# Editing an antibody Fv against an actinomycete cupin protein

The binder covered a surface built mainly from a strand and turn near the target's N-terminus, together with its C-terminal stretch. The target was a cupin domain-containing protein from Actinomycetes, possibly one domain of a larger protein. All structures and binding effects described here were computed, not measured.

Target sequence: MSMDVRIVNAADARDIPVDEAMTVFEYFSESDSRQVSLVTAELDGLHSNRVNHRSAKLYFVISGKLRVNADGVEREAGPLSGVLVPPGSWVELVGESAKILIICGPAFNLADESFAE

Starting Fv: VH: QVQLVESGGGVVQPGRSLRLSCAASGFTVSKYRMHWVRQAPGKGLEWVAIIFRKKGKTYYADSVKGRFTISRDNSKNTLHLQMNSLRAEDTAIYYCARSIQNKYHGFGYIAMDVWGQGTTVTVSS VL: QSVLTQPPSVSEAPRQRVTISCSGSSSNYQFYINNWYQQFPGKAPKLLIYYYSKRSSGVSDRFSGSKSGTSASLAISGLQSEDEAYYYCAANEGNSIIQVFGGGTKLTVL

Here is the predicted structure of the unmutated complex.
């Protein structure tokens, strides 16, 4: 239906402990839009290897360093760098005091994720 | 023979503090995610707090945030729950529990495979 | 109140099969990582099923778990009197590793 423009400020974004290395701050989820989701995250340490079978993931580094291991190829992204991970690509992240923006299109749904066994 | 044993429960008045302890044997506490879970009389289970491995990052249920602190003492292999500003609704049996460990699985895999027998906290005037 | 809905009680005759349901909204809970716990009166909970269908060590194959969309189920076949207990489901809320518990189901073997 027609929805008003929505604004979520940092003070109102809900923090979610995703794992030992990553806490996300949720701005918009699948309940807000099926087309996209938006979080920021603080990442310090290893965010374990995983794949989303439906959504592409866009990572944008706000500050700190992000090491990205995708399908066996490791790269480093510094501040103001963008990383695109298409659906079906395995990705492992290591943050060094990293603050990042994460956008998923379609919106993130945990049911689309698989993890290394 | 993995075991958890809680202690430190008792009867206290509202507004007072208690410190619970959980002694672990058969495994190293710092290598596992550890939890406190409580159960009010005649009620179901309620998750209270978690402490993560190694660096020990902590998270709390909204009902206890700011009042309770989970911690561990690695030299004694014990888990603790410091409970301040206690309220009547904190009355419960408190269990400590250990998560299943899976070093290759990301988040959300926190099934609790070892539980202690519980220690009872009663908050009443 | 718990936001994971379980029937307050179920009952069935010995040697029969019973199913205990657990449901929540599709946007709020991830039954992909659902767990089930058994609790006898006066005792600590015991893990039965994790990761929606994997049995914990020492748990009889009479216990099985499954999921469908926004719900999970625990099935117990070959019911025995020693199966009388409370059964709790748990699931992650959203993307969080924090689990919530259902209200519990009392199983009675008739």

Numbering runs sequentially along each chain rather than following an antibody scheme. Binder residues are marked heavy or light, and all others belong to the target.

In the starting model, heavy CDR-H2 met the turn at Asp19 and Glu20, light CDR-L3 lay against Pro17 and Phe108, and heavy CDR-H3 reached toward the C-terminus.

## 1. Heavy Phe107→Gly

Heavy Phe107→Gly in the binder strengthened predicted binding to the target. The CDR-H3 ring had rested against Val18, Asp19, Leu110 and Phe115, whereas glycine only grazed Ser48. Heavy Tyr104 lost Glu117, and light Asn95 gained Leu110. These contacts do not explain the improvement, though removing a rigid ring may have let the loop settle more comfortably. The edit was carried forward.

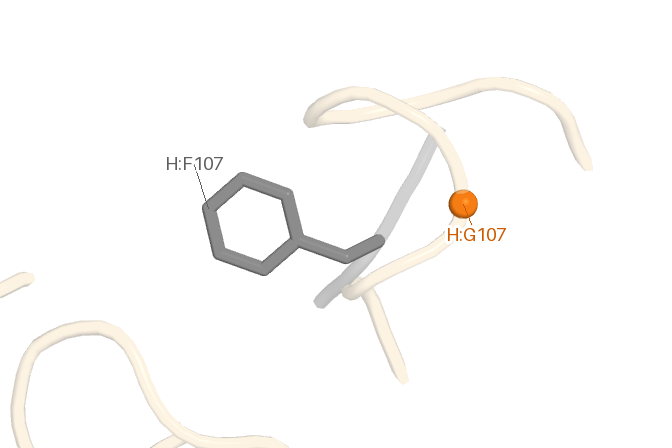
Heavy Phe107→Gly, with the old binder laid onto the new pose, the old side chain gray and the new residue orange; target residues, blue in these close-ups, are too distant to be drawn. Throughout, dashed lines are the polar contacts of just the one model drawn; some don't hold up in repeat predictions, and the text doesn't count them.

## 2. Heavy Arg53→His + light Ile97→His

All told, the heavy Arg53→His + light Ile97→His variant was predicted to bind far more weakly than the best design so far. Heavy Arg53 had formed a salt bridge with Glu20, while light Ile97 had lain against Pro17 and hydrogen-bonded to it, backbone to backbone. The mutant could not be placed reliably. Histidine is shorter than arginine, mostly uncharged and more polar than isoleucine, so either edit could have hurt. Both were dropped.

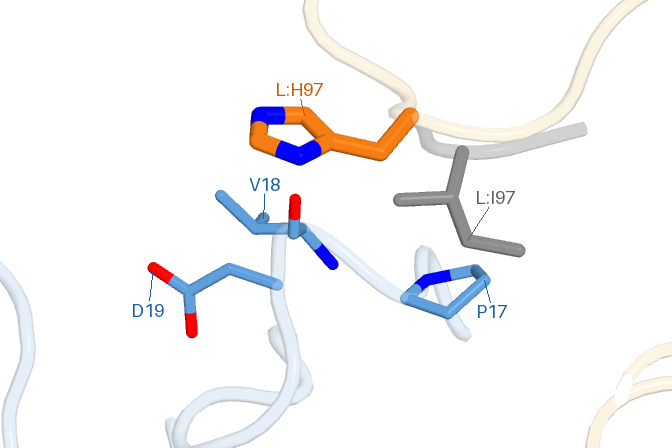
Light Ile97→His, laid onto the earlier design's pose, beside target Pro17, Val18 and Asp19.

## 3. Heavy Arg53→Trp + light Ile97→Arg

According to the structural model, heavy Arg53→Trp + light Ile97→Arg greatly decreased binding. Again no trustworthy pose emerged. Tryptophan could not supply a charge for Glu20, and arginine put a long, charged side chain where a compact hydrocarbon had met Pro17. Either mismatch was plausible, and neither edit was kept.

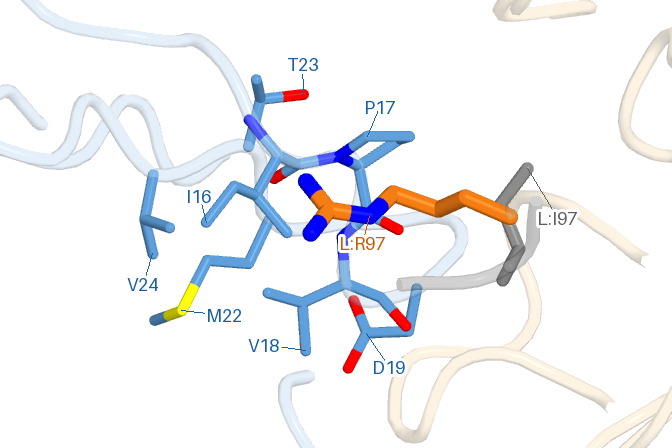
Light Ile97→Arg, laid onto the earlier design's pose, with target Ile16 to Asp19 and Met22 to Val24.

## 4. Heavy Phe52→Lys + heavy Lys55→Arg

The heavy Phe52→Lys + heavy Lys55→Arg variant showed much poorer predicted binding. Heavy Phe52 had lain against Asp19 and Glu20, and heavy Lys55 had paired with Asp44. The mutant's placement was too uncertain to read new contacts. Since arginine preserved the charge, losing the flat ring seemed the likelier cause, even beside acidic residues, but the edits were not separated. Both were discarded.

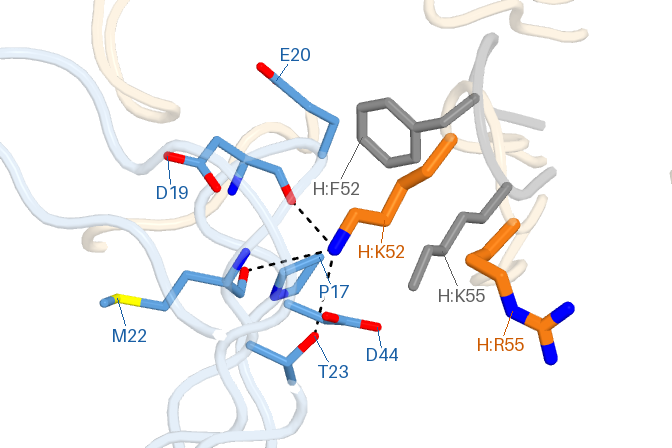
Heavy Phe52→Lys + heavy Lys55→Arg, with target Pro17, Asp19, Glu20, Met22, Thr23 and Asp44.

## 5. Heavy Phe52→Tyr + heavy Arg53→Leu

The binder bearing heavy Phe52→Tyr + heavy Arg53→Leu was expected to stick far worse than the best design so far. Tyrosine kept the ring's contacts with Asp19 and Glu20, but leucine gave up the salt bridge and only brushed Glu20. The pose shifted, with light Gln30 hydrogen-bonding to Asn109 and light Tyr32 meeting Ala111. These gains apparently could not replace the charge pair, and the mutant was set aside.

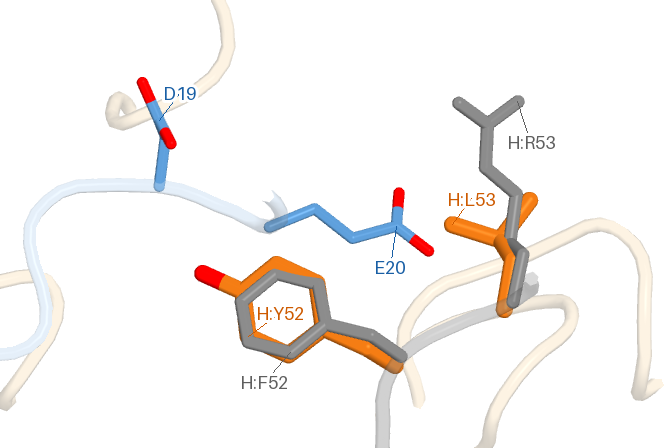
Heavy Phe52→Tyr + heavy Arg53→Leu beside target Asp19 and Glu20.

## 6. Heavy Arg53→Asn + light Asn28→Ser

Carrying heavy Arg53→Asn + light Asn28→Ser, the modelled complex appeared far less stable than the best design so far. The short, neutral asparagine scarcely reached Glu20, although heavy Lys55 gained a backbone hydrogen bond with that residue. Light Ser96 lost Pro17. Light Asn28 had only skimmed Ser31, and its replacement made no lasting contact. With so little at stake there, the missing salt bridge was again the main suspect. Neither edit was retained.

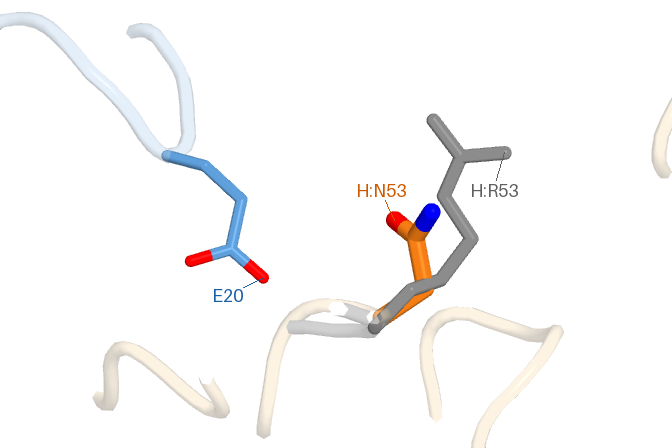
Heavy Arg53→Asn beside target Glu20, with the old binder laid onto the new pose.

## 7. Heavy Ile110→Thr + light Asn95→Ile

Heavy Ile110→Thr + light Asn95→Ile in the binder left predicted binding about as it was. Heavy position 110 had no steady contact in either form. Light Asn95 had touched Val18, Phe108 and Leu110, while isoleucine settled among Ile16, Val18, Val24 and Phe108, a hydrophobic patch that matched its chemistry.

The pose shifted. Heavy Arg33 paired with Glu20, heavy Phe52 met Pro17 and heavy Lys57 bonded to the Asp19 backbone, while light Ser96 left Pro17. The new contacts brought no net gain, and the best design so far stood.

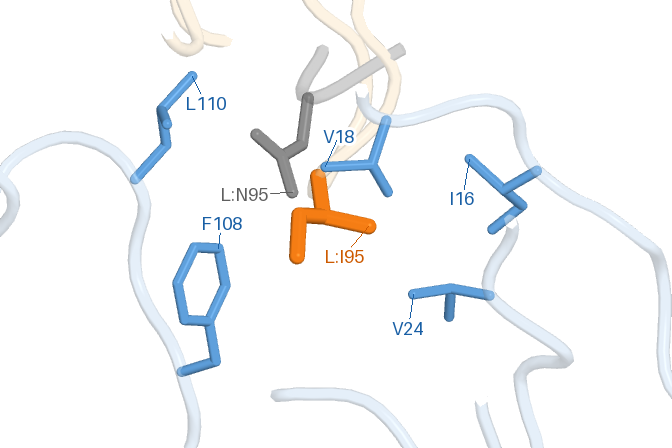
Light Asn95→Ile among target Ile16, Val18, Val24, Phe108 and Leu110.

## 8. Heavy Arg33→Ile + light Tyr32→Asn

All told, the heavy Arg33→Ile + light Tyr32→Asn variant was predicted to bind more strongly. In the best design so far, neither original residue had held a steady contact. The CDR-H1 isoleucine now leaned on Glu20, perhaps against the hydrocarbon part of its side chain, while light Asn32 stayed free of the target. Light Ile97 gained Val18, but heavy Phe52 lost Asp19, light Asn95 lost Leu110 and light Ser96 lost Pro17. Neither edit could be credited alone, and both were carried forward.

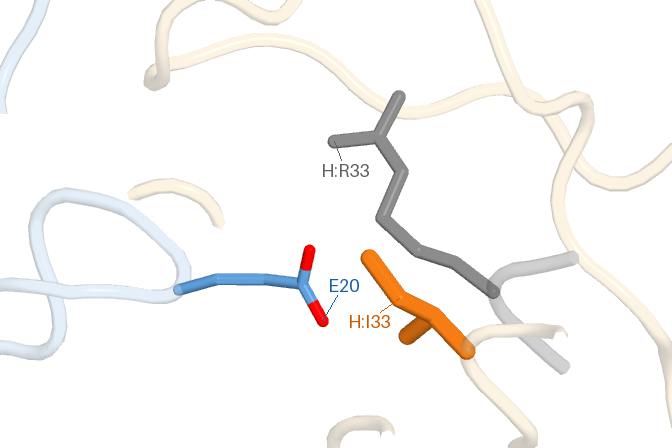
Heavy Arg33→Ile beside target Glu20.

## 9. Heavy Lys57→His + heavy Gly106→Ala

According to the structural model, heavy Lys57→His + heavy Gly106→Ala decreased binding. Histidine lost the longer lysine's hydrogen bond to Thr23, and alanine, like glycine, only brushed Asp19 and Ser48. Heavy Tyr59 left Asp15 to bond with Thr23, and heavy Tyr109 met Phe115. The lost lysine bond or a stiffer CDR-H3 could have been responsible. Both edits were dropped.

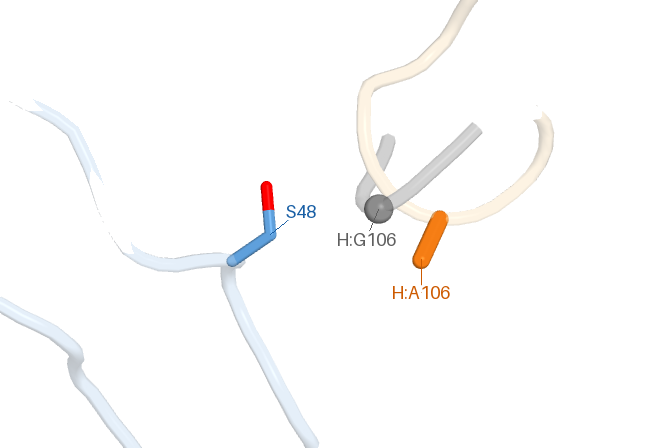
Heavy Gly106→Ala beside target Ser48.

## 10. Heavy Gly108→Leu

The heavy Gly108→Leu variant showed poorer predicted binding. Glycine had made only glancing contact with Val18 and Asp19. Leucine pressed against Asp19, a poor partner for a greasy side chain. Heavy Ile33 lost Glu20, and heavy Tyr59 again traded Asp15 for Thr23. This lone edit suggested that the added bulk disturbed the fit, and glycine stayed.

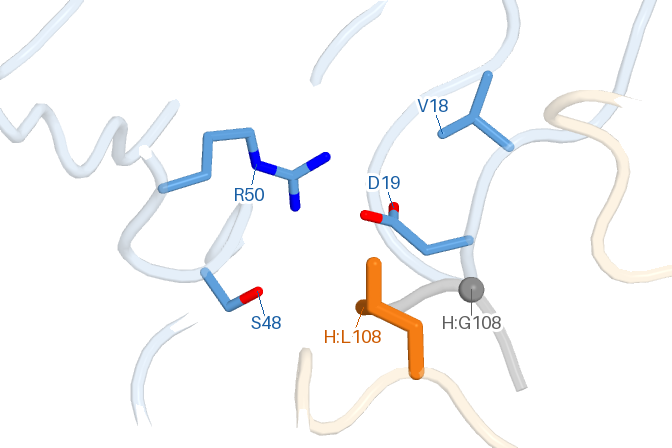
Heavy Gly108→Leu with target Val18, Asp19, Ser48 and Arg50.

## 11. Heavy Gly107→Lys + light Asn95→Trp

The binder bearing heavy Gly107→Lys + light Asn95→Trp was expected to stick about as well as the best design so far. Where glycine had skimmed Asp19, Glu20 and Ser48, the flexible lysine reached Phe115. Tryptophan kept the asparagine's contacts with Val18 and Phe108 and extended to Val24, Val39 and Ile102.

The pose shifted, bringing heavy Phe52 to Asp19 and light Asn92 to Leu110. Heavy Tyr59 made the same trade as before, so that switch alone probably did not explain the preceding losses. The broader hydrophobic contact may have been offset elsewhere, and the mutant was not adopted.

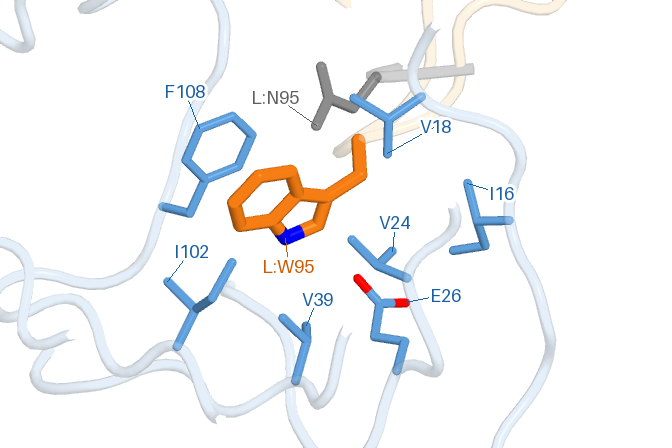
Light Asn95→Trp among target Ile16, Val18, Val24, Glu26, Val39, Ile102 and Phe108.

## 12. Heavy Gly106→Phe + light Ile97→Met

Carrying heavy Gly106→Phe + light Ile97→Met, the modelled complex appeared less stable than the best design so far. Phenylalanine reached Phe115, whereas glycine had hovered near Asp19 and Ser48. Methionine kept the backbone hydrogen bond to Pro17 but exchanged packing against Pro17 and Val18 for the charged Asp19, plausibly a poorer match. Light Asn95 regained Leu110, and heavy Tyr59 again moved from Asp15 to Thr23. Neither edit was kept.

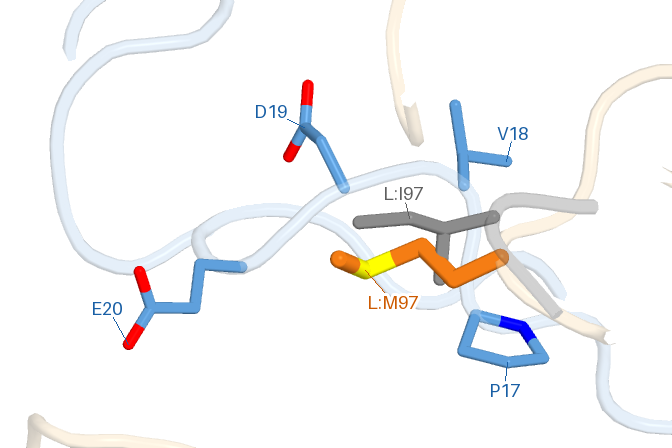
Light Ile97→Met beside target Pro17, Val18, Asp19 and Glu20.

## 13. Heavy His105→Arg + light Asn95→Ile

Heavy His105→Arg + light Asn95→Ile in the binder strengthened predicted binding. Histidine had made no steady contact, and arginine only grazed Leu110 and Phe115. Isoleucine added Ile16 and Val24 to the asparagine's contacts with Val18 and Phe108, and heavy Lys57 gained a hydrogen bond to the Glu20 backbone. Filling the hydrophobic patch was an appealing explanation, but the same isoleucine had brought no net gain in mutant 7, with another partner edit and background. Both edits were carried forward.

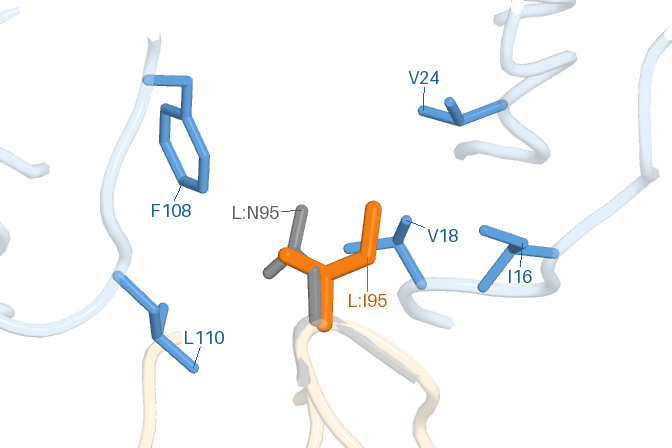
Light Asn95→Ile with target Ile16, Val18, Val24, Phe108 and Leu110.

## 14. Heavy Gly108→Leu + light Tyr29→Trp

All told, the heavy Gly108→Leu + light Tyr29→Trp variant was predicted to bind far more weakly. Leucine replaced glycine's faint contacts with Val18 and Asp19 by lying against Asp19 and Phe115, and heavy Gly106 lost its backbone hydrogen bond to Arg50. Light position 29 only brushed Arg14 with either ring. Mutant 10 pointed to the leucine, although tryptophan may have added to the loss. Both were discarded.

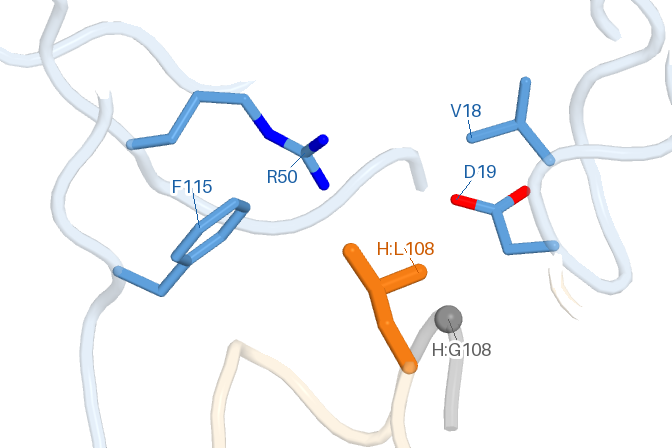
Heavy Gly108→Leu with target Val18, Asp19, Arg50 and Phe115.

## The best design overall

Mutant 13 was the best design, with a confidently modelled interface and far better predicted binding than the start. It carried heavy Arg33→Ile + His105→Arg + Phe107→Gly and light Tyr32→Asn + Asn95→Ile.

Final Fv: VH: QVQLVESGGGVVQPGRSLRLSCAASGFTVSKYIMHWVRQAPGKGLEWVAIIFRKKGKTYYADSVKGRFTISRDNSKNTLHLQMNSLRAEDTAIYYCARSIQNKYRGGGYIAMDVWGQGTTVTVSS VL: QSVLTQPPSVSEAPRQRVTISCSGSSSNYQFNINNWYQQFPGKAPKLLIYYYSKRSSGVSDRFSGSKSGTSASLAISGLQSEDEAYYYCAANEGISIIQVFGGGTKLTVL

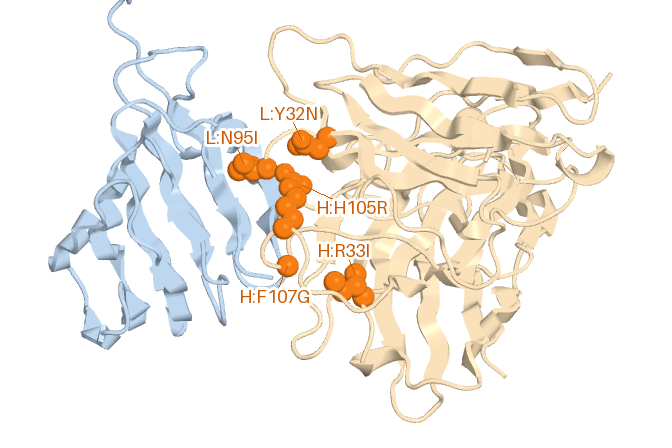
The whole final complex, with the target pale blue, the binder pale orange and side chains that differ from the start as orange spheres.

## What this target wants from a binder

The predictions favored long, positive side chains facing the target's acids: heavy Arg53 at Glu20, heavy Lys55 at Asp44 and framework heavy Lys65 at Asp15. Every mutant lacking heavy Arg53 fared far worse, although each carried a second edit. Around these charges, heavy Phe52 laid a ring against Asp19 and Glu20, and heavy Lys57 hydrogen-bonded to their backbone and to Thr23. Heavy Tyr59 held Asp15 and Pro17.

The light chain supplied the hydrophobic side. Light Ile97 and light Ile98 covered Pro17, the former also pairing with its backbone, and light Ile95 filled the patch of Ile16, Val18, Val24 and Phe108. Light Tyr51 added a hydrogen bond to Glu117.

In CDR-H3, the predictions favored glycines at heavy 106 to 108, with the heavy Gly106 backbone bonded to Arg50. Single edits argued against phenylalanine at heavy 107 and leucine at heavy 108, though lysine at heavy 107 was tolerated in a pair. The changes to avoid were removing the charge facing Glu20, crowding this loop and, less certainly, replacing light Ile97. Extra contacts alone did not reliably improve predicted binding.